# Mutating a minibinder against a RimJ/RimL-family acetyltransferase

The target was a protein N-acetyltransferase of the RimJ/RimL family, or possibly one domain of it. Its binding site combined a helical surface with neighbouring strands and loops, and faced a 71-residue, three-helix minibinder.

Target sequence: MEKQPIIETDRLLLRPFDLADAATVQRLCGDHAVAATTLLPYPYPEGLAEIWIASLSEGIERGDAAGFAVTLAREKRLIGGVRLQIDPVHVRGELGFWIGRSCWGRGYATEAVRAVIGYGFSALGLHRIHAMHFSRNPASGRVMEKCGMVHEGRLREHVRKWGVYEDVDVWGIVSPSLGPGLVV

Starting binder: MSQEERDREIVEETIREVLREARERGMEPFYFRSFRGGEDVALEVVEEVKRRLRERLGDRFDDKFIEILRR

Structure prediction before any mutation:
Amino acid sequence: MEKQPIIETDRLLLRPFDLADAATVQRLCGDHAVAATTLLPYPYPEGLAEIWIASLSEGIERGDAAGFAVTLAREKRLIGGVRLQIDPVHVRGELGFWIGRSCWGRGYATEAVRAVIGYGFSALGLHRIHAMHFSRNPASGRVMEKCGMVHEGRLREHVRKWGVYEDVDVWGIVSPSLGPGLVV
Amino acid sequence: MSQEERDREIVEETIREVLREARERGMEPFYFRSFRGGEDVALEVVEEVKRRLRERLGDRFDDKFIEILRR
Repeated sequence: MEKQPIIETDRLLLRPFDLADAATVQRLCGDHAVAATTLLPYPYPEGLAEIWIASLSEGIERGDAAGFAVTLAREKRLIGGVRLQIDPVHVRGELGFWIGRSCWGRGYATEAVRAVIGYGFSALGLHRIHAMHFSRNPASGRVMEKCGMVHEGRLREHVRKWGVYEDVDVWGIVSPSLGPGLVV
Repeated sequence: MSQEERDREIVEETIREVLREARERGMEPFYFRSFRGGEDVALEVVEEVKRRLRERLGDRFDDKFIEILRR
């Protein structure tokens, strides 16, 4: 059985998702601006939030995912999510995140992502965490840079989104801890 | 077991089935690494879950699909 912890930051409480979150996930992810720079469909279909939460629970149980509902600690209000998809063979995580549009520009994504990267390294023992974003969405790149990730490249016309081939920027961070017996 | 509990189990198992089948084909609906892209895969997963739930729940399938899971 897998349990996701609660992580406290300055302004956020990162907690496990539960199915009661689905209505809020539906509303927040249903924003056109949120969908435009992510792989989320638009319109956001009824039922997808529940399926996404279930997929996270399944992945946590299998040991190939970790994920957190991002809430404002004072208000206990759900404003976003952060997920790590884990490759246990290579001991690395792919990070994805979203924040509701009304909460953009306040540093919440950086605060949440930084905390989850720390969790991935310290609690999950990941060696590397990486993330991708559409190149036309530089705000995601700024989040990754502020979290100490390194820009590793641009994949030209990598993803087709709404009839347009999008360039994708790739960012990565390698654990500062060196494993036993390191030899180069 | 109540009808609500049976219906909840049907919904949960249907979701697991469809997600497992997608994963087995390398079609992860929520990440850039999906062969077909996350948006298209997410839509296909939702539609297949709904298709199976219509078959399995019959007259009980409707917008309550969401409410069944929240109970």

All structures and binding changes here were computed, not measured. Each mutant carried the binder mutations in its heading and was compared with the working design, the best so far.

## Phenylalanine in place of Glu39, arginine in place of Ile66

This mutant gave a predicted loss and was discarded. In the binder's second helix, Phe39 kept a backbone hydrogen bond to target Leu39 but gave up glutamate's salt bridge to target Lys161 and hydrogen bond to Trp162. In the third helix, Arg66 only grazed target Glu50, where isoleucine had rested. Either change could have been responsible.

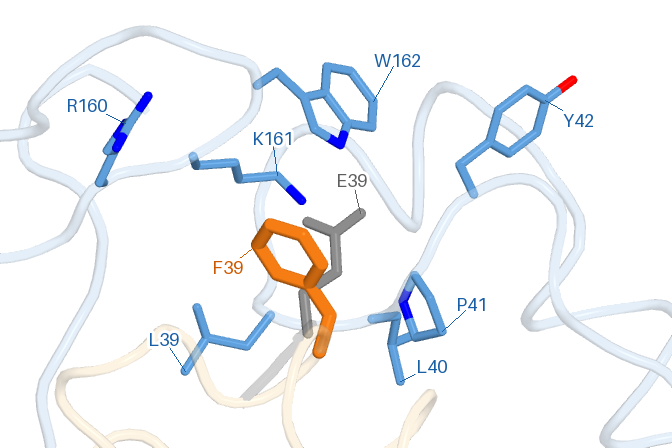
Phenylalanine (orange) in place of Glu39 (gray), with target Leu39, Pro41, Lys161 and Trp162 (blue). In every panel, a dashed line is a polar contact in that particular model; only those that persist from model to model count as bonds in the text.

## Lysine in place of Leu19, glutamate in place of Asp63

The predicted loss was large, and the pair was dropped. No reliable pose emerged, so the new contacts were unknown. Binder Leu19, in the first helix, had lain against target Ile51 and Ser55, whereas Asp63 hardly reached target Glu46. A charge facing nonpolar Ile51 was the likelier problem.

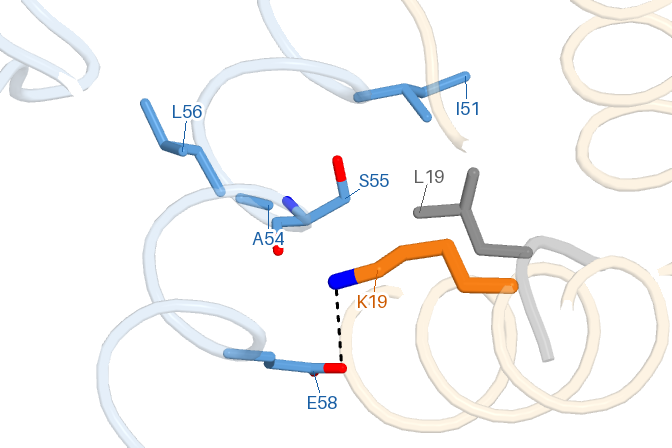
Lysine in place of Leu19, with target Ile51, Ala54, Ser55 and Glu58.

## Valine in place of Ile15, leucine in place of Phe30

Predicted binding was essentially unchanged, and neither mutation was kept. Valine preserved the first helix's contact with target Ile51. In the binder's loop, Leu30 left the target Leu48 and Trp52 surface that phenylalanine had covered. The pose shifted, and binder Tyr31 reached Trp52 instead, perhaps compensating.

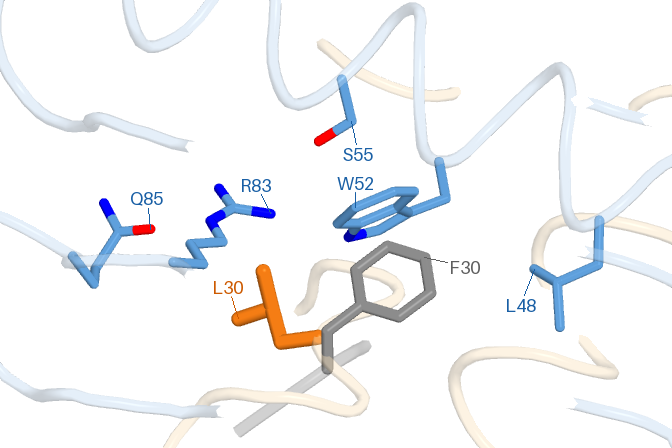
Leucine in place of Phe30, with target Leu48, Trp52, Arg83 and Gln85.

## Glutamate in place of Leu19, phenylalanine in place of Leu43

A predicted loss ruled out this mutant. Binder Glu19 hydrogen-bonded to target Ser55 but abandoned Ile51, while Phe43 met target Pro41 and Pro45 as leucine had. The pose moved and the binder's loop shed contacts. The new hydrogen bond apparently did not make up for the lost packing.

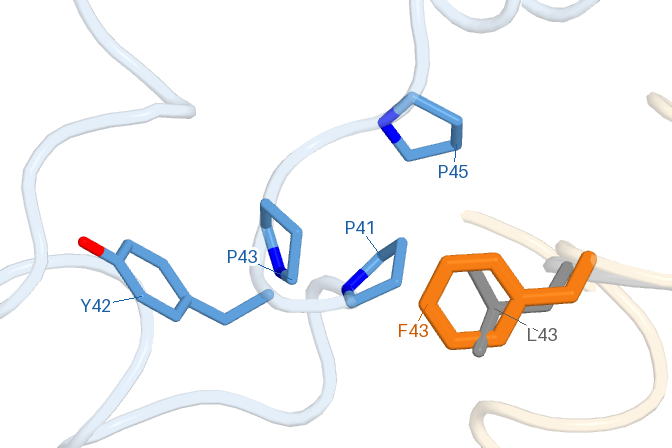
Phenylalanine in place of Leu43, with target Pro41, Tyr42 and Pro45.

## Asparagine in place of Phe30, phenylalanine in place of Ile66

These mutations brought a predicted gain, and both entered the working design. Isoleucine had contacted only target Glu50, but Phe66 also covered Gly47 and Ile51. A glycine leaves the backbone exposed, plausibly making room for a flat ring. Asn30 gave up close packing against target Leu48 and Trp52, while binder Lys64 formed a salt bridge with target Glu46. Neither mutation was tested alone.

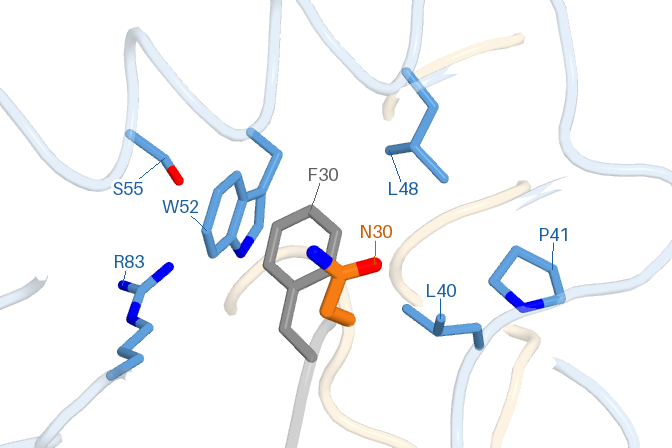
Asparagine in place of Phe30, with target Leu40, Leu48, Trp52 and Arg83.

## Leucine in place of Phe32, isoleucine in place of Arg70

The result was a predicted loss, so the working design stood. In the loop, Leu32 reached target Gly96 and Trp98, whereas phenylalanine had only brushed target Leu39. Near the binder's C-terminus, Ile70 touched target Leu19 but surrendered arginine's contacts with target Ala22 and Ala23 and its salt bridge to Glu50, the more likely cost.

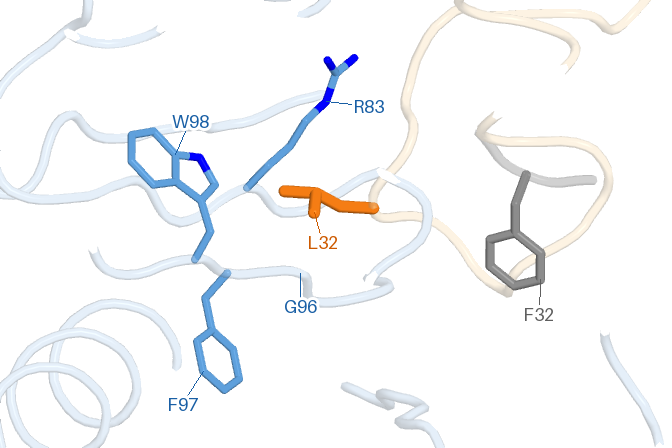
Leucine in place of Phe32, with target Gly96 and Trp98 and the old binder superimposed on the new pose.

## Leucine in place of Val46, isoleucine in place of Glu67

This pair was set aside after a predicted loss. Binder Leu46 kept valine's contacts with target Pro45 and Ile51 but exchanged Leu48 for Gly47. Binder Leu19, Ala42 and Leu43 also lost contacts, suggesting that the longer side chain disturbed a close fit. Binder position 67 scarcely touched target Glu50 in either form.

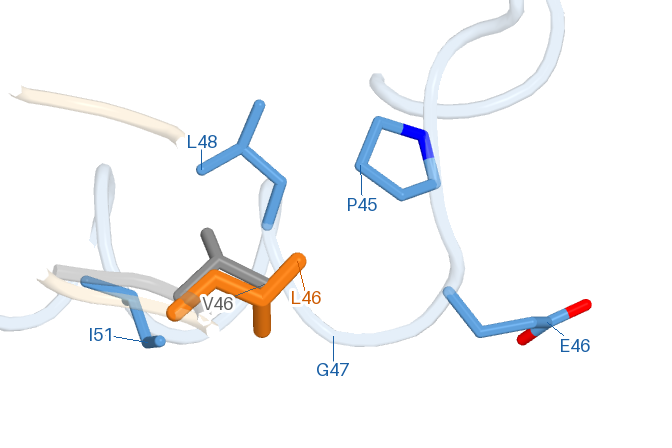
Leucine in place of Val46, with target Pro45, Gly47, Leu48 and Ile51.

## Glutamine in place of Glu39, isoleucine in place of Arg70

The mutant showed a predicted loss and was not retained. Neutral Gln39 made no lasting contact, whereas glutamate had engaged target Pro41, Lys161 and Trp162. Ile70 again traded the bridge to target Glu50 for contact with target Leu19. With salt bridges removed in both helices, the costs could not be separated.

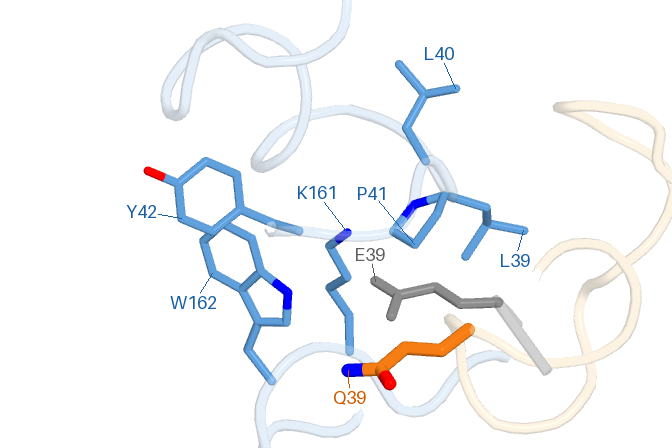
Glutamine in place of Glu39, with target Pro41, Lys161 and Trp162.

## Tyrosine in place of Leu19, alanine in place of Arg70

A large predicted loss eliminated this combination. Binder Tyr19 lay against target Ser55 and Glu58, leaving the Ile51 and Ala54 surface that leucine had occupied, perhaps because its ring fitted poorly there. Ala70, short and uncharged, could neither pair with target Glu50 nor replace arginine's packing.

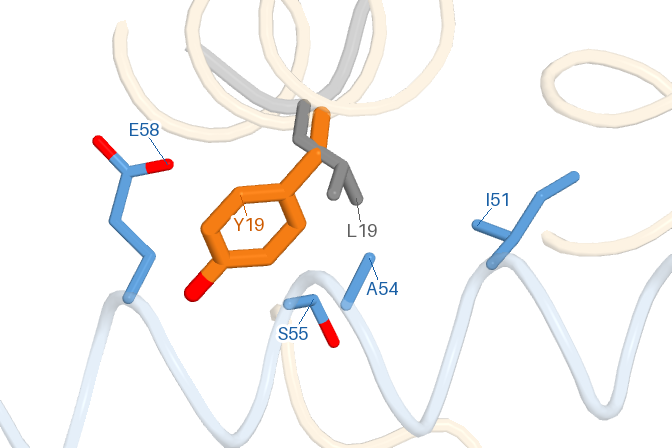
Tyrosine in place of Leu19, with target Ile51, Ala54, Ser55 and Glu58.

## Aspartate in place of Glu28, isoleucine in place of Phe32

These loop mutations left predicted binding about level and were not adopted. Asp28 skimmed target Ser55 and Gln85 rather than Arg62, and Ile32 skimmed target Trp52 rather than Leu39. With only faint contacts before and after, there was probably little at stake.

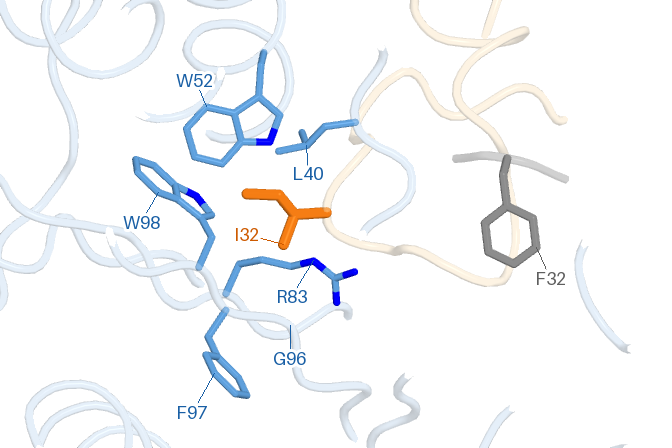
Isoleucine in place of Phe32, with target Leu40, Trp52 and Trp98 and the old binder overlaid on the new pose.

## Aspartate in place of Glu39, serine in place of Phe66

Here the outcome was a predicted loss, and both mutations were discarded. The shorter Asp39 kept glutamate's charge but held no stable contact, losing target Pro41, Lys161 and Trp162. Ser66 hydrogen-bonded to target Glu46 but no longer covered Gly47 and Ile51, consistent with that surface preferring a broad nonpolar partner.

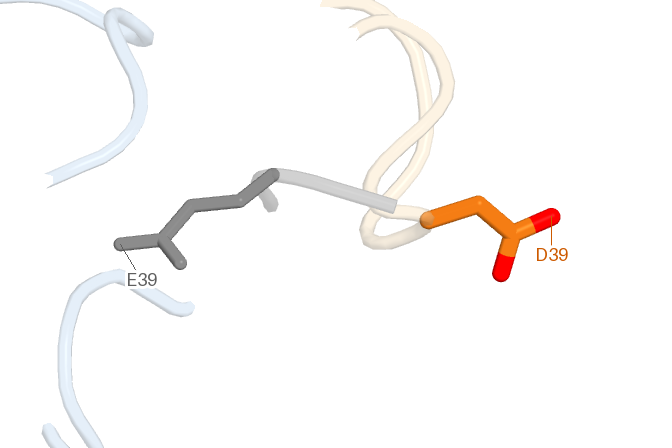
Aspartate in place of Glu39, with the old binder overlaid on the new pose and no target residue near enough to draw.

## Histidine in place of Arg23, histidine in place of Glu67

A predicted gain made this mutant the working design. Binder Arg23 had put a positive charge beside target Arg62; the largely neutral histidine kept the contact and added a hydrogen bond. Binder Glu67 had sat loosely near target Glu50, whereas His67 hydrogen-bonded to target Glu46. Both mutations plausibly relieved like-charge repulsion, though their shares were unknown. Binder Arg20 also gained a salt bridge to target Glu58, while Lys64 lost its bridge to Glu46.

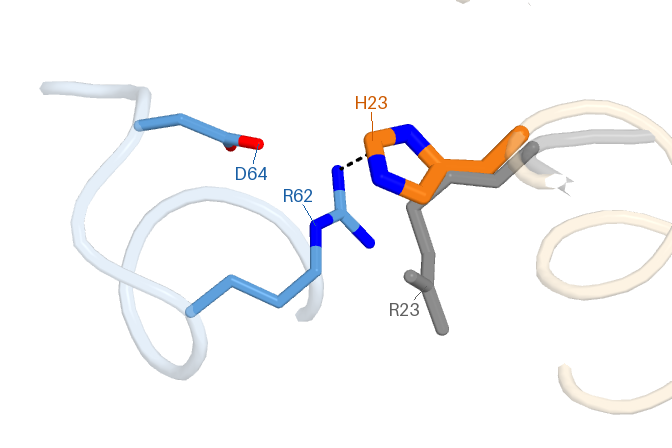
Histidine in place of Arg23, with target Arg62 and Asp64.

## Phenylalanine in place of Pro29, methionine in place of Phe32

There was no clear predicted change, and the working design stayed. Proline had hardly touched the target, but Phe29 spread over target Leu48, Ile51, Trp52 and Ser55, and its backbone hydrogen-bonded to Arg83. Met32 moved to target His133, leaving Thr38, Leu40, Trp52 and Trp98, where phenylalanine had by then settled. The effects might have cancelled.

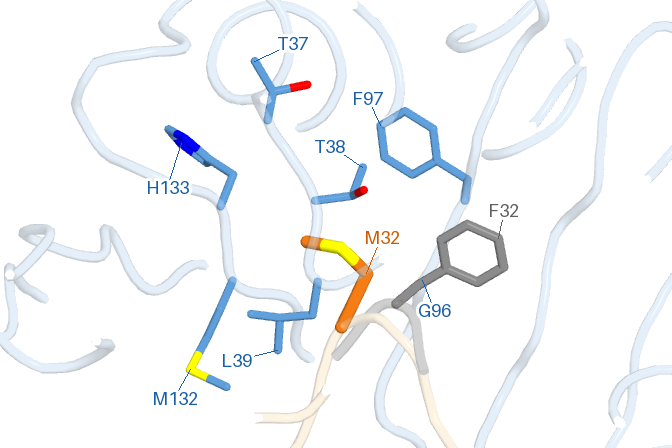
Methionine in place of Phe32, with target Thr38, Met132 and His133.

## Phenylalanine in place of Pro29, glutamate in place of Asp63

Predicted binding again held steady, so neither was carried forward. Phe29 made the same new contacts, and Glu63 lay against target Glu46 as aspartate had. The contacts did not explain why extra packing brought no benefit. Tolerance of Glu63 here also pointed to Lys19 as the cause of the earlier large loss.

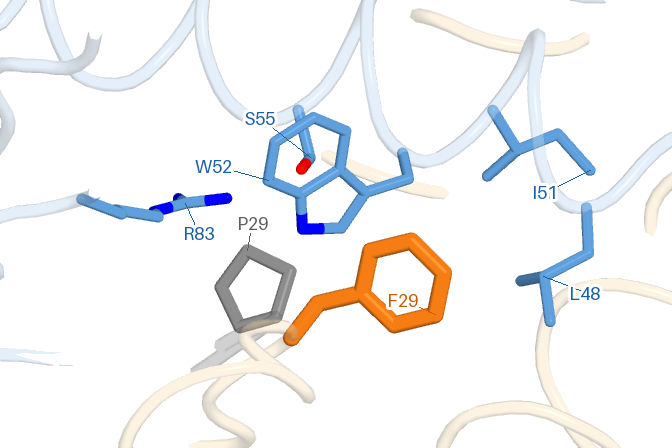
Phenylalanine in place of Pro29, with target Leu48, Ile51, Trp52, Ser55 and Arg83.

## Histidine in place of Phe32, leucine in place of Glu39

This mutant was roughly neutral in the prediction and was not kept. His32 retained most of phenylalanine's packing and hydrogen-bonded to target Trp98. The binder's new Leu39 still touched target Pro41 but lost the salt bridge to Lys161 and the backbone hydrogen bond. That bridge was therefore dispensable here, unless histidine compensated.

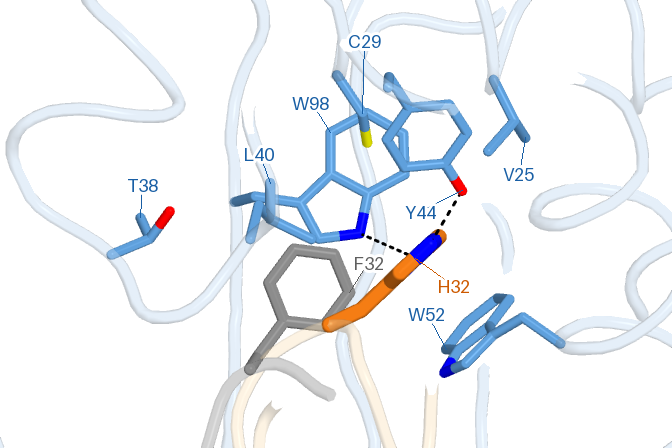
Histidine in place of Phe32, with target Leu40, Trp52 and Trp98.

## Leucine in place of Pro29, glutamate in place of Asp63

Neither a predicted gain nor a loss emerged, leaving the working design intact. Leu29 contacted target Ile51, Trp52 and Ser55, and its backbone bonded to Arg83, while Glu63 remained against target Glu46. Binder Phe32 lost contact with Trp52, so the loop may merely have redistributed its packing.

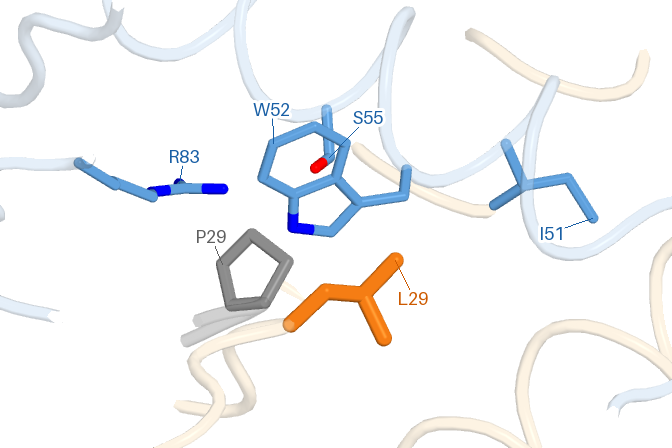
Leucine in place of Pro29, with target Ile51, Trp52, Ser55 and Arg83.

## The final design and the target's preferences

The best design carried histidine in place of Arg23 and Glu67, asparagine in place of Phe30, and phenylalanine in place of Ile66. It showed a large predicted gain over the start, with a confidently modelled interface.

Final binder: MSQEERDREIVEETIREVLREAHERGMEPNYFRSFRGGEDVALEVVEEVKRRLRERLGDRFDDKFFHILRR

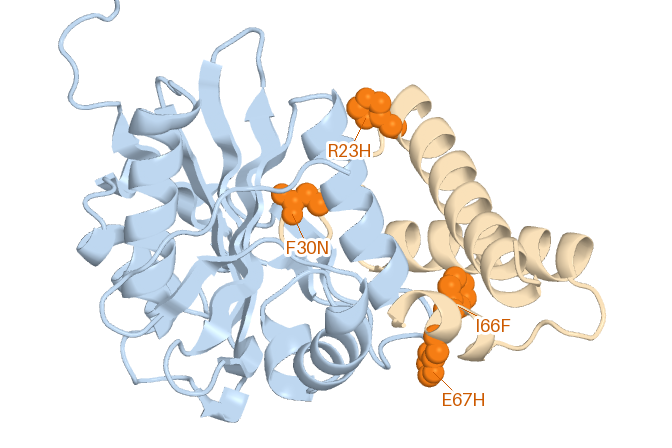
The final complex, with the target pale blue, the binder pale orange and the mutated side chains as orange spheres.

Because mutations came in pairs, individual preferences remained inferences. The predictions favored nonpolar cover around target Ile51, supplied by binder Ile15, Leu19, Val46, Val49 and Phe66, with leucine at 19, compact valine at 46 and an aromatic ring at 66. Around this core, they favored binder Arg70 against target Glu50 and histidines at 23 and 67 hydrogen-bonding to target Arg62 and Glu46. Glutamate was the safest choice at binder position 39, facing target Lys161, although leucine was tolerated alongside His32. The binder's loop accepted varied side chains at 29, 30 and 32, but extra packing at 29 earned nothing.

The predictions argued against charged or bulky aromatic residues at binder position 19, leucine at 46, polar residues at 66, removing Arg70, and setting like charges against the target's own.